Changes to a nanobody against an alphaproteobacterial DNA repair protein

The target is a DNA repair protein from Alphaproteobacteria, possibly one domain of it, and the binder is a nanobody; residues are numbered sequentially along each chain shown.

Target sequence: MLTQIRSLPREPVMTQEQRTSAMIAYLRSVVLAPPATHERGHAIFVDANSAWLGDTPFGLGSMSALSGRMRALLGEALRHDAVGIILAHSHPSGQCRPSACDIAATRRLSEVARALDIALIDHLIFTAKAVYSMRAGGLL

Starting nanobody, the first running best: QVQLQESGGGLVQPGGSLRLSCAASGTDFHVITMGWYRQAPGKERELVASITIWGGTNYAESVEGRFTISRDNVKNTLYLQMNSLKPEDTAMYYCRDIIFDSWGQGTQVTVSS

Predicted starting complex, target first:
């Protein structure tokens, strides 16, 4: 599995589709890792070409603790010189639709990140059998 | 579980056009990375085109410029517009949800003079 996405001089360069598919598969594997009894969240940092810069565990949590979590996440993004963030988390319940809190917290993060010229590219919600994209759903 | 159903295949003359559709159904969800694959008799299944939810596309060299992949997120439907068809394009065409490795049953495209 790809733990670091990069090209080497003597290997074929991955297409943008291949890089995207690998990052999404990685996010799915991390947030659905056993035990599947808890929500898990994760973030990937990318550059302007959607190339992998790094990743970190990340959960939105309650709205009351959100500013501290955003500060830590965006600090890490800035250390990587990231221009984009991809978020994912799991719903152990099996319902991949975001909660109202997920939506409000994600939008708040998107607003703050944008002020730093960092795009929240998407927030993906995984279950064992399905995924929901907040950008495709019109919620970002 | 995503259920995938292809349609739009058929018999066409060389130089003709067909539009394939793949309807994804199930509970409230999105398909993130989708692709069209084809398998000609005696050959391995090969990727024809893929598209991500974020708009990135990829095409096999043999179809680039002739085929166009697209998606409708409201209908959860994937399309393949096939123009300037050649006998070499004759194959069973499958749509695939790449993330969950789900396949449709396929639709036959036959290009013959």
């Amino acid at each position: 599995m790809l733990t670091q996405i990069r090209s080497l001089p003597r290997e074929p360069v991955m297409t943008q589709e291949q890089r995207t598919s690998a990052m999404i598969a990685y996010l799915r594997s991390v947030v659905l890792a056993p035990p599947a009894t808890h929500e898990r969240g994760h973030a990937i940092f990318v550059d302007a070409n959607s190339a992998w810069l790094g990743d970190t565990p990340f959960g939105l949590g309650s709205m009351s603790a959100l500013s501290g979590r955003m500060r830590a996440l965006l600090g890490e993004a800035l250390r990587h010189d990231a221009v984009g963030i991809i978020l994912a988390h799991s719903h152990p319940s099996g319902q991949c639709r975001p909660s109202a809190c997920d939506i409000a917290a994600t939008r708040r993060l998107s607003e703050v990140a944008r002020a730093l010229d960092i795009a929240l590219i998407d927030h993906l919600i995984f279950t064992a059998k399905a995924v929901y994209s907040m950008r495709a759903g019109g919620l970002l | 579980q995503v259920q995938l159903q292809e349609s739009g295949g058929g018999l066409v003359q060389p130089g003709g056009s067909l539009r394939l559709s793949c309807a994804a159904s199930g509970t409230d969800f999105h398909v993130i990375t989708m692709g069209w694959y084809r398998q000609a008799p005696g050959k391995e299944r090969e990727l024809v085109a893929s598209i991500t939810i974020w708009g990135g596309t990829n095409y096999a060299e043999s179809v680039e410029g002739r085929f166009t992949i697209s998606r409708d997120n409201v209908k959860n439907t994937l399309y393949l517009q096939m123009n300037s068809l050649k006998p070499e394009d004759t194959a069973m065409y499958y749509c695939r949800d790449i993330i969950f490795d789900s396949w449709g049953q396929g639709t036959q495209v036959t290009v013959s003079s």

None of the binders described here has been made or tested in the laboratory; the structures and the effects on binding are all computed predictions.

1. Problem: F100 sits in CDR3 of the binder, and the first step makes the change F100Q, replacing a large aromatic ring with a polar amide. Tell me what F100Q does to affinity for the target. Solution: It is predicted to leave it about unchanged, so F100 stays in the running best. The nanobody cannot be placed reliably on the target in the model, either before or after the change. There are therefore no trustworthy contacts to compare, and the loss of the ring cannot be tied to any target residue.

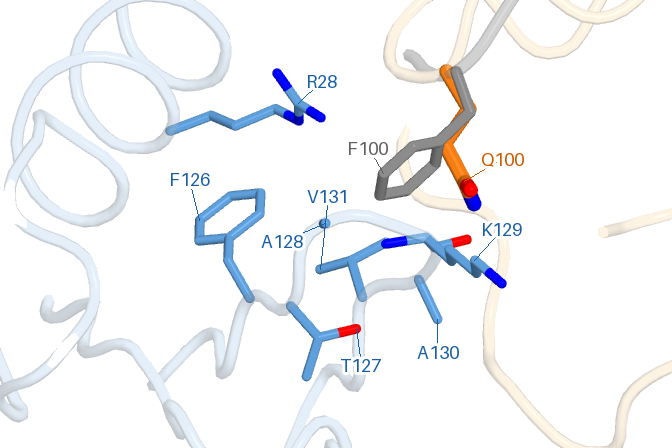
Close-up of F100Q, with the old side chain in gray, the new one in orange and target residues, including K129, A130 and V131, in blue. Throughout, dashed lines are the polar contacts of just the one model drawn; the description keeps to bonds found in a majority of the models.

2. Problem: W54 lies in CDR2 of the binder. The change W54L keeps a greasy side chain but gives up the indole, with its broad flat surface and its polar NH. After W54L, how well does this binder bind? Solution: Probably less well than before, according to the prediction, so W54 is kept. Neither version has a dependable placement on the target, so contacts cannot explain the drop. One inference is that leucine is too small to stand in for tryptophan here, even though it is also hydrophobic.

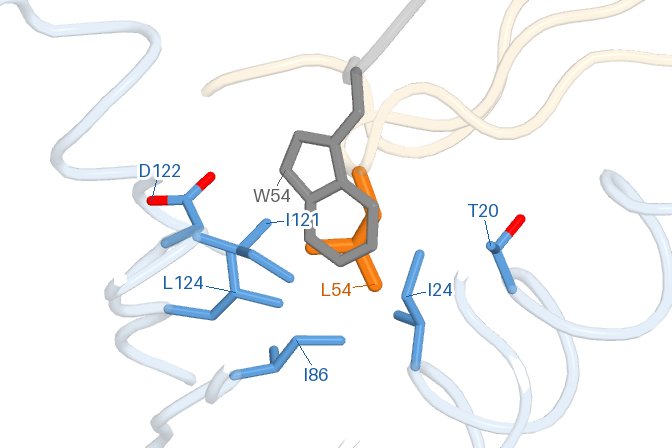
Close-up of W54L, drawn with target residues T20, I24, I86, I121, D122 and L124.

3. Problem: The next step returns to CDR3 with the change F100P, which swaps the aromatic ring for a compact, rigid proline. Determine whether the F100P variant retains, exceeds, or falls short of the binding of the running best. Solution: It is predicted to retain it, more or less, and the running best does not change. The modelled position of the binder is again too uncertain to say what either residue touches. The result shows only that the prediction is insensitive to this swap in this starting design; it does not show that the position is unimportant.

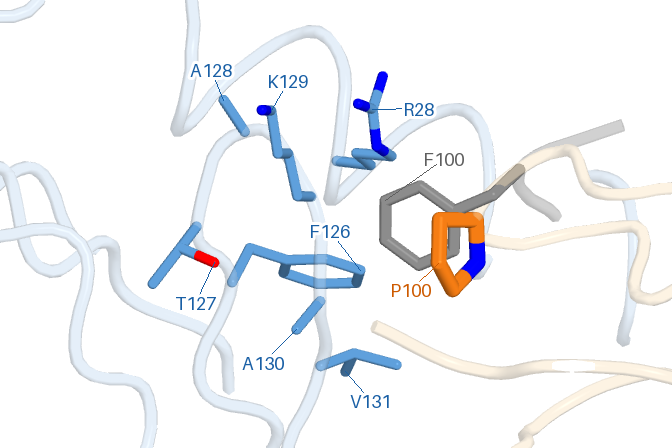
Close-up of F100P, drawn with target residues including R28, K129, A130 and V131.

4. Problem: F100S puts a small hydroxyl side chain at the same CDR3 position, removing nearly all the bulk of the phenylalanine. How does F100S look for binding? Solution: Unremarkable, with predicted binding about the same, so F100 is retained once more. Glutamine, proline and serine differ in size, polarity and stiffness, yet all three leave the prediction roughly where it was. With no reliable contacts for any of them, the model offers no structural reason.

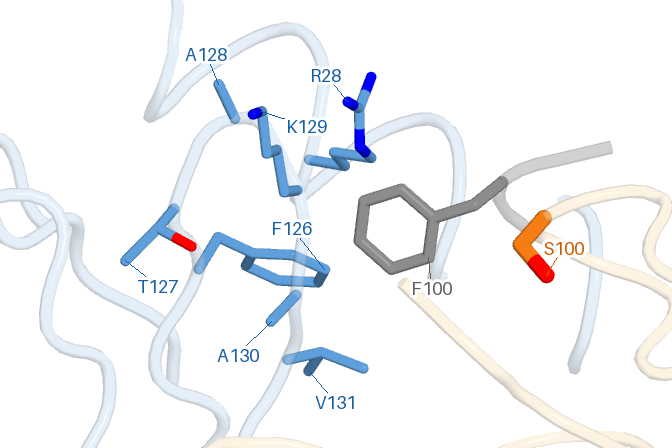
Close-up of F100S, drawn with target residues including R28, K129, A130 and V131.

5. Problem: I53 is a CDR2 residue next to W54. The change I53E replaces a branched hydrocarbon side chain with a longer, negatively charged one. Can I53E be regarded as beneficial for engagement of the target? Solution: No, it is predicted to be detrimental, and I53 stays. The binder's placement is uncertain with either residue, so no particular clash or lost contact can be named. It may be that a charged side chain is simply less welcome here than a hydrophobic one, but that is inferred from the chemistry alone.

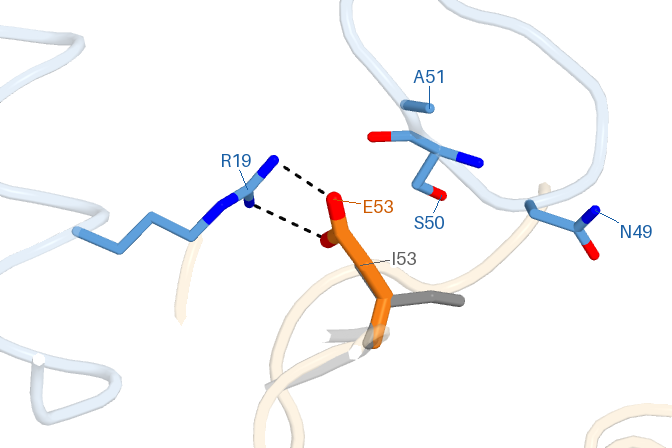
Close-up of I53E, with the old binder laid onto the new pose and target residues R19, N49, S50 and A51 drawn.

6. Problem: This step makes two changes at once, I32Y/W54H. The first, in CDR1, trades an aliphatic side chain for a phenol; the second, in CDR2, trades the indole for a smaller, more polar ring. Tell me what I32Y/W54H does to affinity for the target. Solution: It is predicted to lower it, so both original residues remain. Because the changes arrive together, the loss cannot be assigned to either one. The models give no firm contacts on either side of the comparison, though the result agrees with the earlier loss when W54 was made smaller.

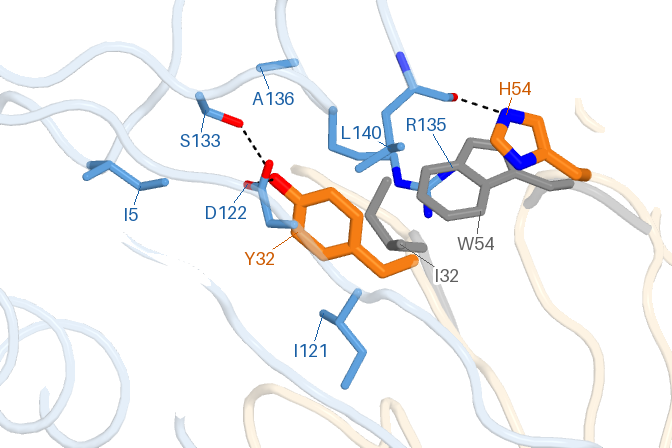
Close-up of I32Y/W54H, with the old binder laid onto the new pose and target residues including I121, D122, S133 and A136 drawn.

7. Problem: Two CDR2 positions change together in T52D/N58D, each gaining a short, negatively charged side chain. After T52D/N58D, how well does this binder bind? Solution: Probably much better than before, by a large predicted margin, and both changes are carried forward in the new running best. The binder now has a confident modelled placement. D52 lies against the target's E17 and T20 and hydrogen-bonds to T20, while D58 rests against T15. One feature is unfavorable: D58 sits near E17, which has the same charge. A plausible reason for the gain is that an acidic group suits the polar T20, but the pair was not separated, so neither change can claim the credit.

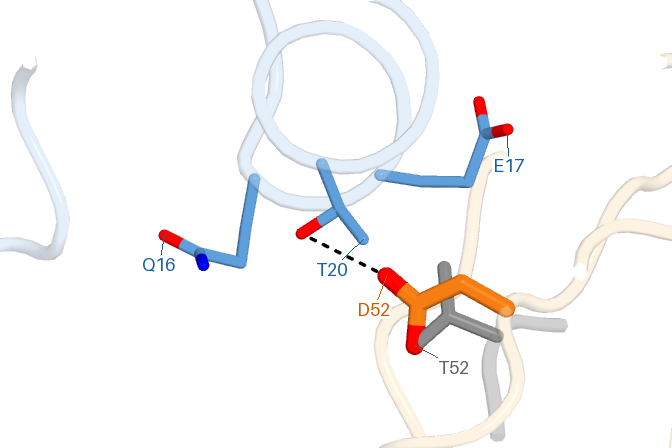
Close-up of T52D, drawn with target residues Q16, E17 and T20.

8. Problem: The change I32W/I99V enlarges a CDR1 side chain to a bulky aromatic and trims a CDR3 isoleucine by one carbon. Determine whether the I32W/I99V variant retains, exceeds, or falls short of the binding of the running best. Solution: It is predicted to fall far short of it, and both isoleucines stay. In the running best, I32 nestles against the target's I24 and V131, and I99 also touches I24. In the variant the binder's placement is no longer reliable, so neither new residue has a dependable contact. Tryptophan may be too large for the space that I32 fills, but the valine changed at the same time and the two effects cannot be divided.

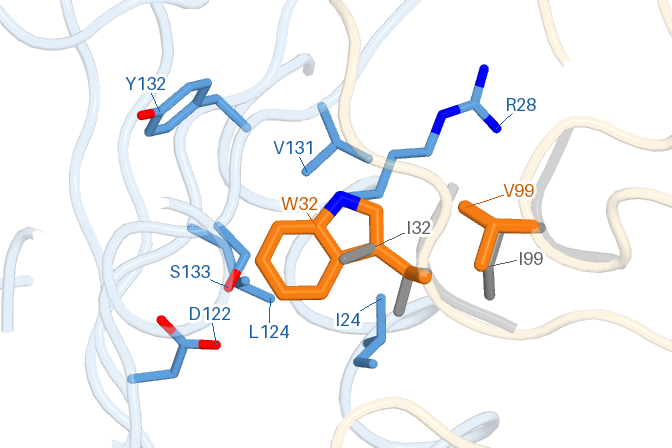
Close-up of I32W/I99V, with the variant laid onto the earlier design's pose and target residues including I24, L124 and V131 drawn.

9. Problem: T33, at the end of CDR1, has a hydroxyl group. The change T33I replaces it with a larger, wholly hydrocarbon side chain. How does T33I look for binding? Solution: Very promising: predicted binding improves by a large margin, and I33 joins the running best. T33 touched the target's E17 and hydrogen-bonded to S21; I33 instead lies against T20 and S21. Neighboring residues in the binder shift too. D52 gains a hydrogen bond to Q16, W54 reaches L124, and D58 hydrogen-bonds to the backbone of Q16 and is no longer crowded by the like charge of E17. S50 loses its hydrogen bond to E17. The likely reading is that added hydrophobic contact and the better-placed neighbors outweigh the two lost hydrogen bonds.

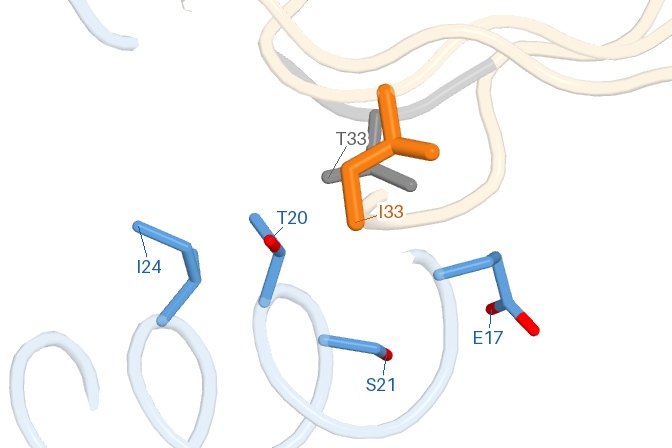
Close-up of T33I, drawn with target residues E17, T20, S21 and I24.

10. Problem: H30R/W54K places a long, positively charged side chain in CDR1 and another in CDR2. Can H30R/W54K be regarded as beneficial for engagement of the target? Solution: No, it is predicted to be strongly detrimental, and neither change is kept. In the running best, H30 pairs backbone to backbone with V131, hydrogen-bonds through its side chain to the backbone of S133, and lies against Y132, S133 and A136. W54 contacts M23, I86, I121, D122 and L124, with a hydrogen bond to D122. The variant has no trustworthy placement. Lysine cannot replace the broad aromatic surface of W54, which may account for part of the loss, but the share due to H30R is unknown.

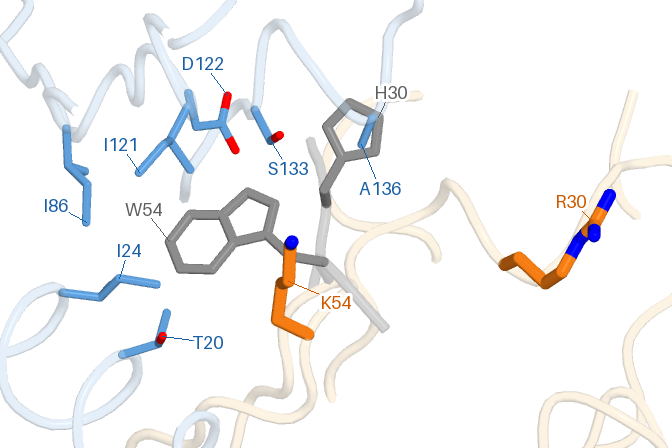
Close-up of H30R/W54K, drawn with target residues including I86, I121, D122, S133 and A136.

11. Problem: H30M/G56L puts a flexible, uncharged side chain in place of the CDR1 histidine and adds a leucine side chain where CDR2 has a glycine. Tell me what H30M/G56L does to affinity for the target. Solution: It is predicted to lower it greatly, so H30 and G56 remain. Here the variant can still be placed, which makes the comparison informative. M30 continues to touch Y132, S133 and A136, but both hydrogen bonds made by H30, to V131 and S133, are gone. L56 gains contact with Q16, which G56 only grazed, while W54 loses its contact with I86. The missing hydrogen bonds may matter more than the contact that M30 preserves, though G56L may also contribute.

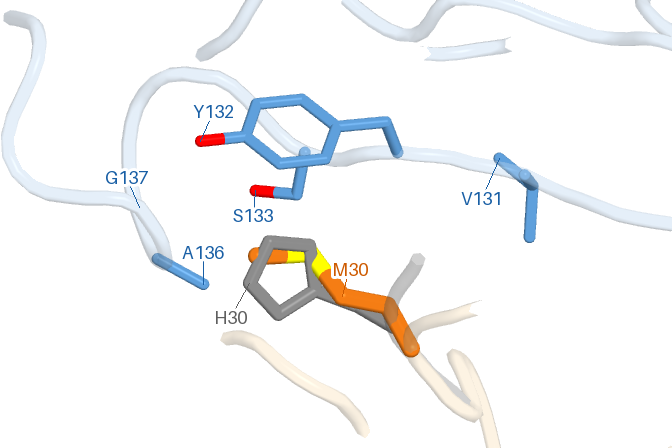
Close-up of H30M, drawn with target residues V131, Y132, S133, A136 and G137.

12. Problem: D28 stands near the start of CDR1 and carries a negative charge. The change D28T removes that charge and leaves a small hydroxyl side chain. After D28T, how well does this binder bind? Solution: Probably much less well than before, on the model's estimate, and D28 is retained. D28 forms a salt bridge with the target's R97. T28 still touches R97 but cannot make that charged pairing, and a new contact between the binder's F29 and C96 does not make up for it. As a single change this is easier to interpret, and loss of the opposite-charge partner is the likeliest cause.

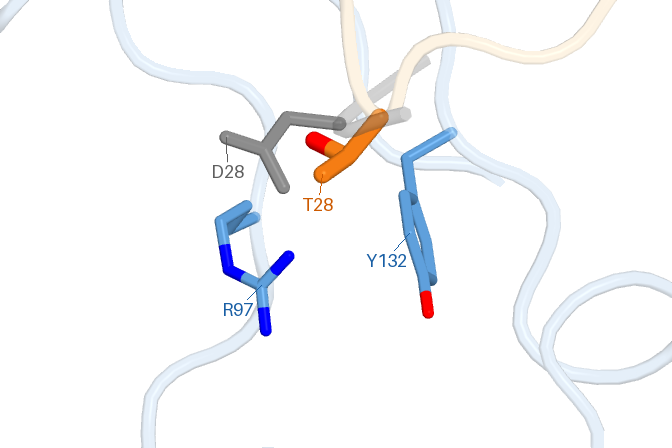
Close-up of D28T, drawn with target residues R97 and Y132.

13. Problem: W54R/D58P changes two CDR2 positions, exchanging the indole for a long cationic side chain and an aspartate for an uncharged, rigid proline. Determine whether the W54R/D58P variant retains, exceeds, or falls short of the binding of the running best. Solution: It is predicted to fall far short of it, and W54 and D58 both stay. W54 contributes its contacts with M23, I86, I121, D122 and L124, while D58 rests against T15 and Q16 and hydrogen-bonds to the backbone of Q16 and E17. The variant's placement is unreliable. Proline has no side-chain group able to make those hydrogen bonds, but the blame cannot be split between the two positions.

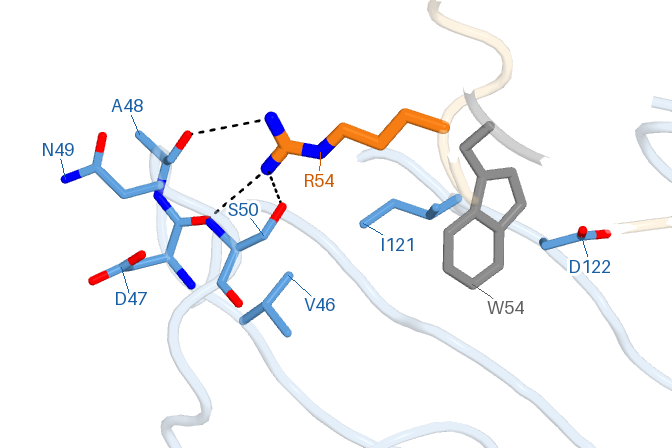
Close-up of W54R, drawn with target residues including V46, D47, I121 and D122.

14. Problem: W54V tests the same CDR2 position alone, with a small, branched hydrocarbon side chain. How does W54V look for binding? Solution: Poor; predicted binding deteriorates severely, and W54 is kept. The tryptophan's contacts with M23, I86, I121 and L124, and its contact and hydrogen bond with D122, have no dependable counterpart in the variant. Valine is hydrophobic, but it is far smaller and has no polar group. The likely lesson is that this site needs the size of the tryptophan and not merely its greasiness.

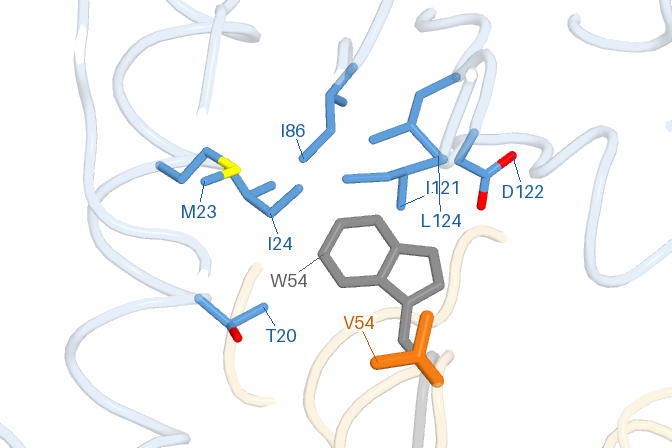
Close-up of W54V, with the variant laid onto the earlier design's pose and target residues including M23, I86, I121, D122 and L124 drawn.

15. Problem: I33D/S50G replaces the CDR1 isoleucine with a negatively charged side chain and strips a CDR2 serine down to glycine. Can I33D/S50G be regarded as beneficial for engagement of the target? Solution: No, it is predicted to be heavily detrimental, and the running best keeps I33 and S50. I33 had been lying against T20 and S21, and S50 against E17; with both changed, the binder's placement is not reliable. Glycine has no side chain with which to touch E17, and aspartate is a poor substitute for a hydrocarbon surface. This step alone cannot say which matters more.

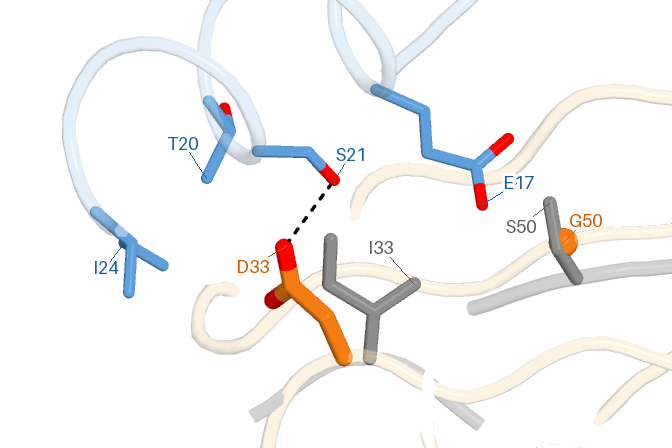
Close-up of I33D/S50G, drawn with target residues E17, T20, S21 and I24.

16. Problem: I33D is now made on its own, with S50 left in place. Tell me what I33D does to affinity for the target. Solution: It is predicted to lower it greatly, so I33 remains. The contacts with T20 and S21 are lost along with any dependable placement. This change by itself is therefore enough for a large predicted loss, although the part played by S50G in the previous step stays unknown. The probable reason is that a charged group gives up the hydrophobic contact that isoleucine supplies.

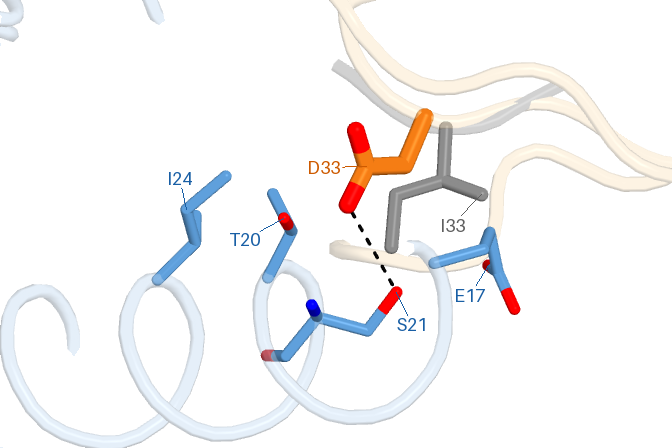
Close-up of I33D, drawn with target residues E17, T20, S21 and I24.

17. Problem: F29 is a CDR1 residue between D28 and H30. The change F29G removes its whole aromatic side chain. After F29G, how well does this binder bind? Solution: Probably better than before; the predicted gain is clear, though not among the largest, and G29 enters the running best. F29 made only marginal contact with C96, A130, V131 and Y132. G29 still grazes C96, V131 and Y132, losing only A130. Contacts this similar do not explain the improvement. What they do show is that little was at stake when the ring was removed.

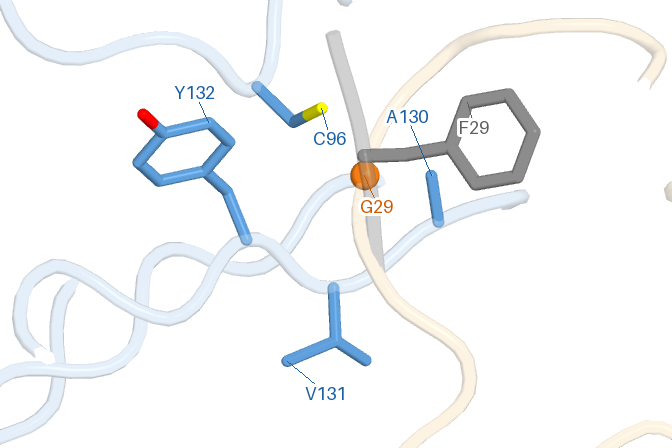
Close-up of F29G, drawn with target residues C96, A130, V131 and Y132.

The overall best is the design from this last step, which carries F29G, T33I, T52D and N58D and is predicted to bind far better than the starting nanobody.

Final nanobody: QVQLQESGGGLVQPGGSLRLSCAASGTDGHVIIMGWYRQAPGKERELVASIDIWGGTDYAESVEGRFTISRDNVKNTLYLQMNSLKPEDTAMYYCRDIIFDSWGQGTQVTVSS

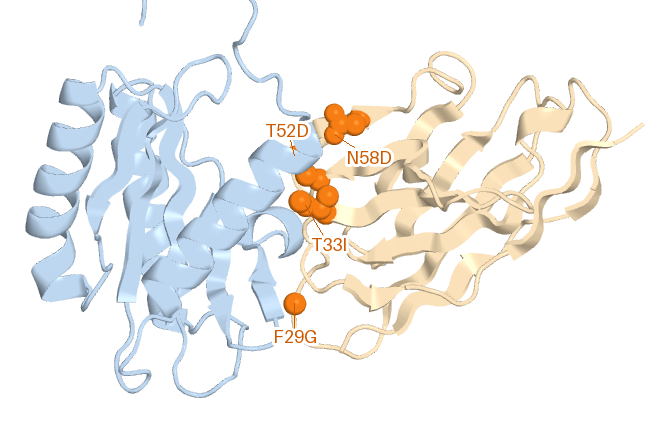
The whole final complex, with the target in pale blue, the binder in pale orange and the side chains that differ from the start as orange spheres.

What does this target want from a binder? The predictions favor a large aromatic residue at 54, where W54 spans M23, I86, I121, D122 and L124; every smaller or charged replacement tried there was predicted to do worse, though some came with a second change. They favor a hydrophobic residue at 33, against T20 and S21, and disfavor an acid there. Acids do suit other places: D28 opposite R97, and D52 and D58 near Q16, E17 and T20, although the last two were introduced together and their separate worth is unknown. H30 appears valuable for its hydrogen bonds to V131 and S133, and I32 and I99 for their fit against I24, but their replacements were only tried in pairs. I53 lies against S133 and A136 in the final model, and a negative charge there was predicted to hurt. Position 29 seems to need no large side chain. F100 touches K129, A130 and V131 in the final model, yet its replacements were tried only before the binder could be placed, so its importance remains open. Above all, the predictions advise against shrinking or charging W54, putting a charge at 33, or giving up the acid that faces R97.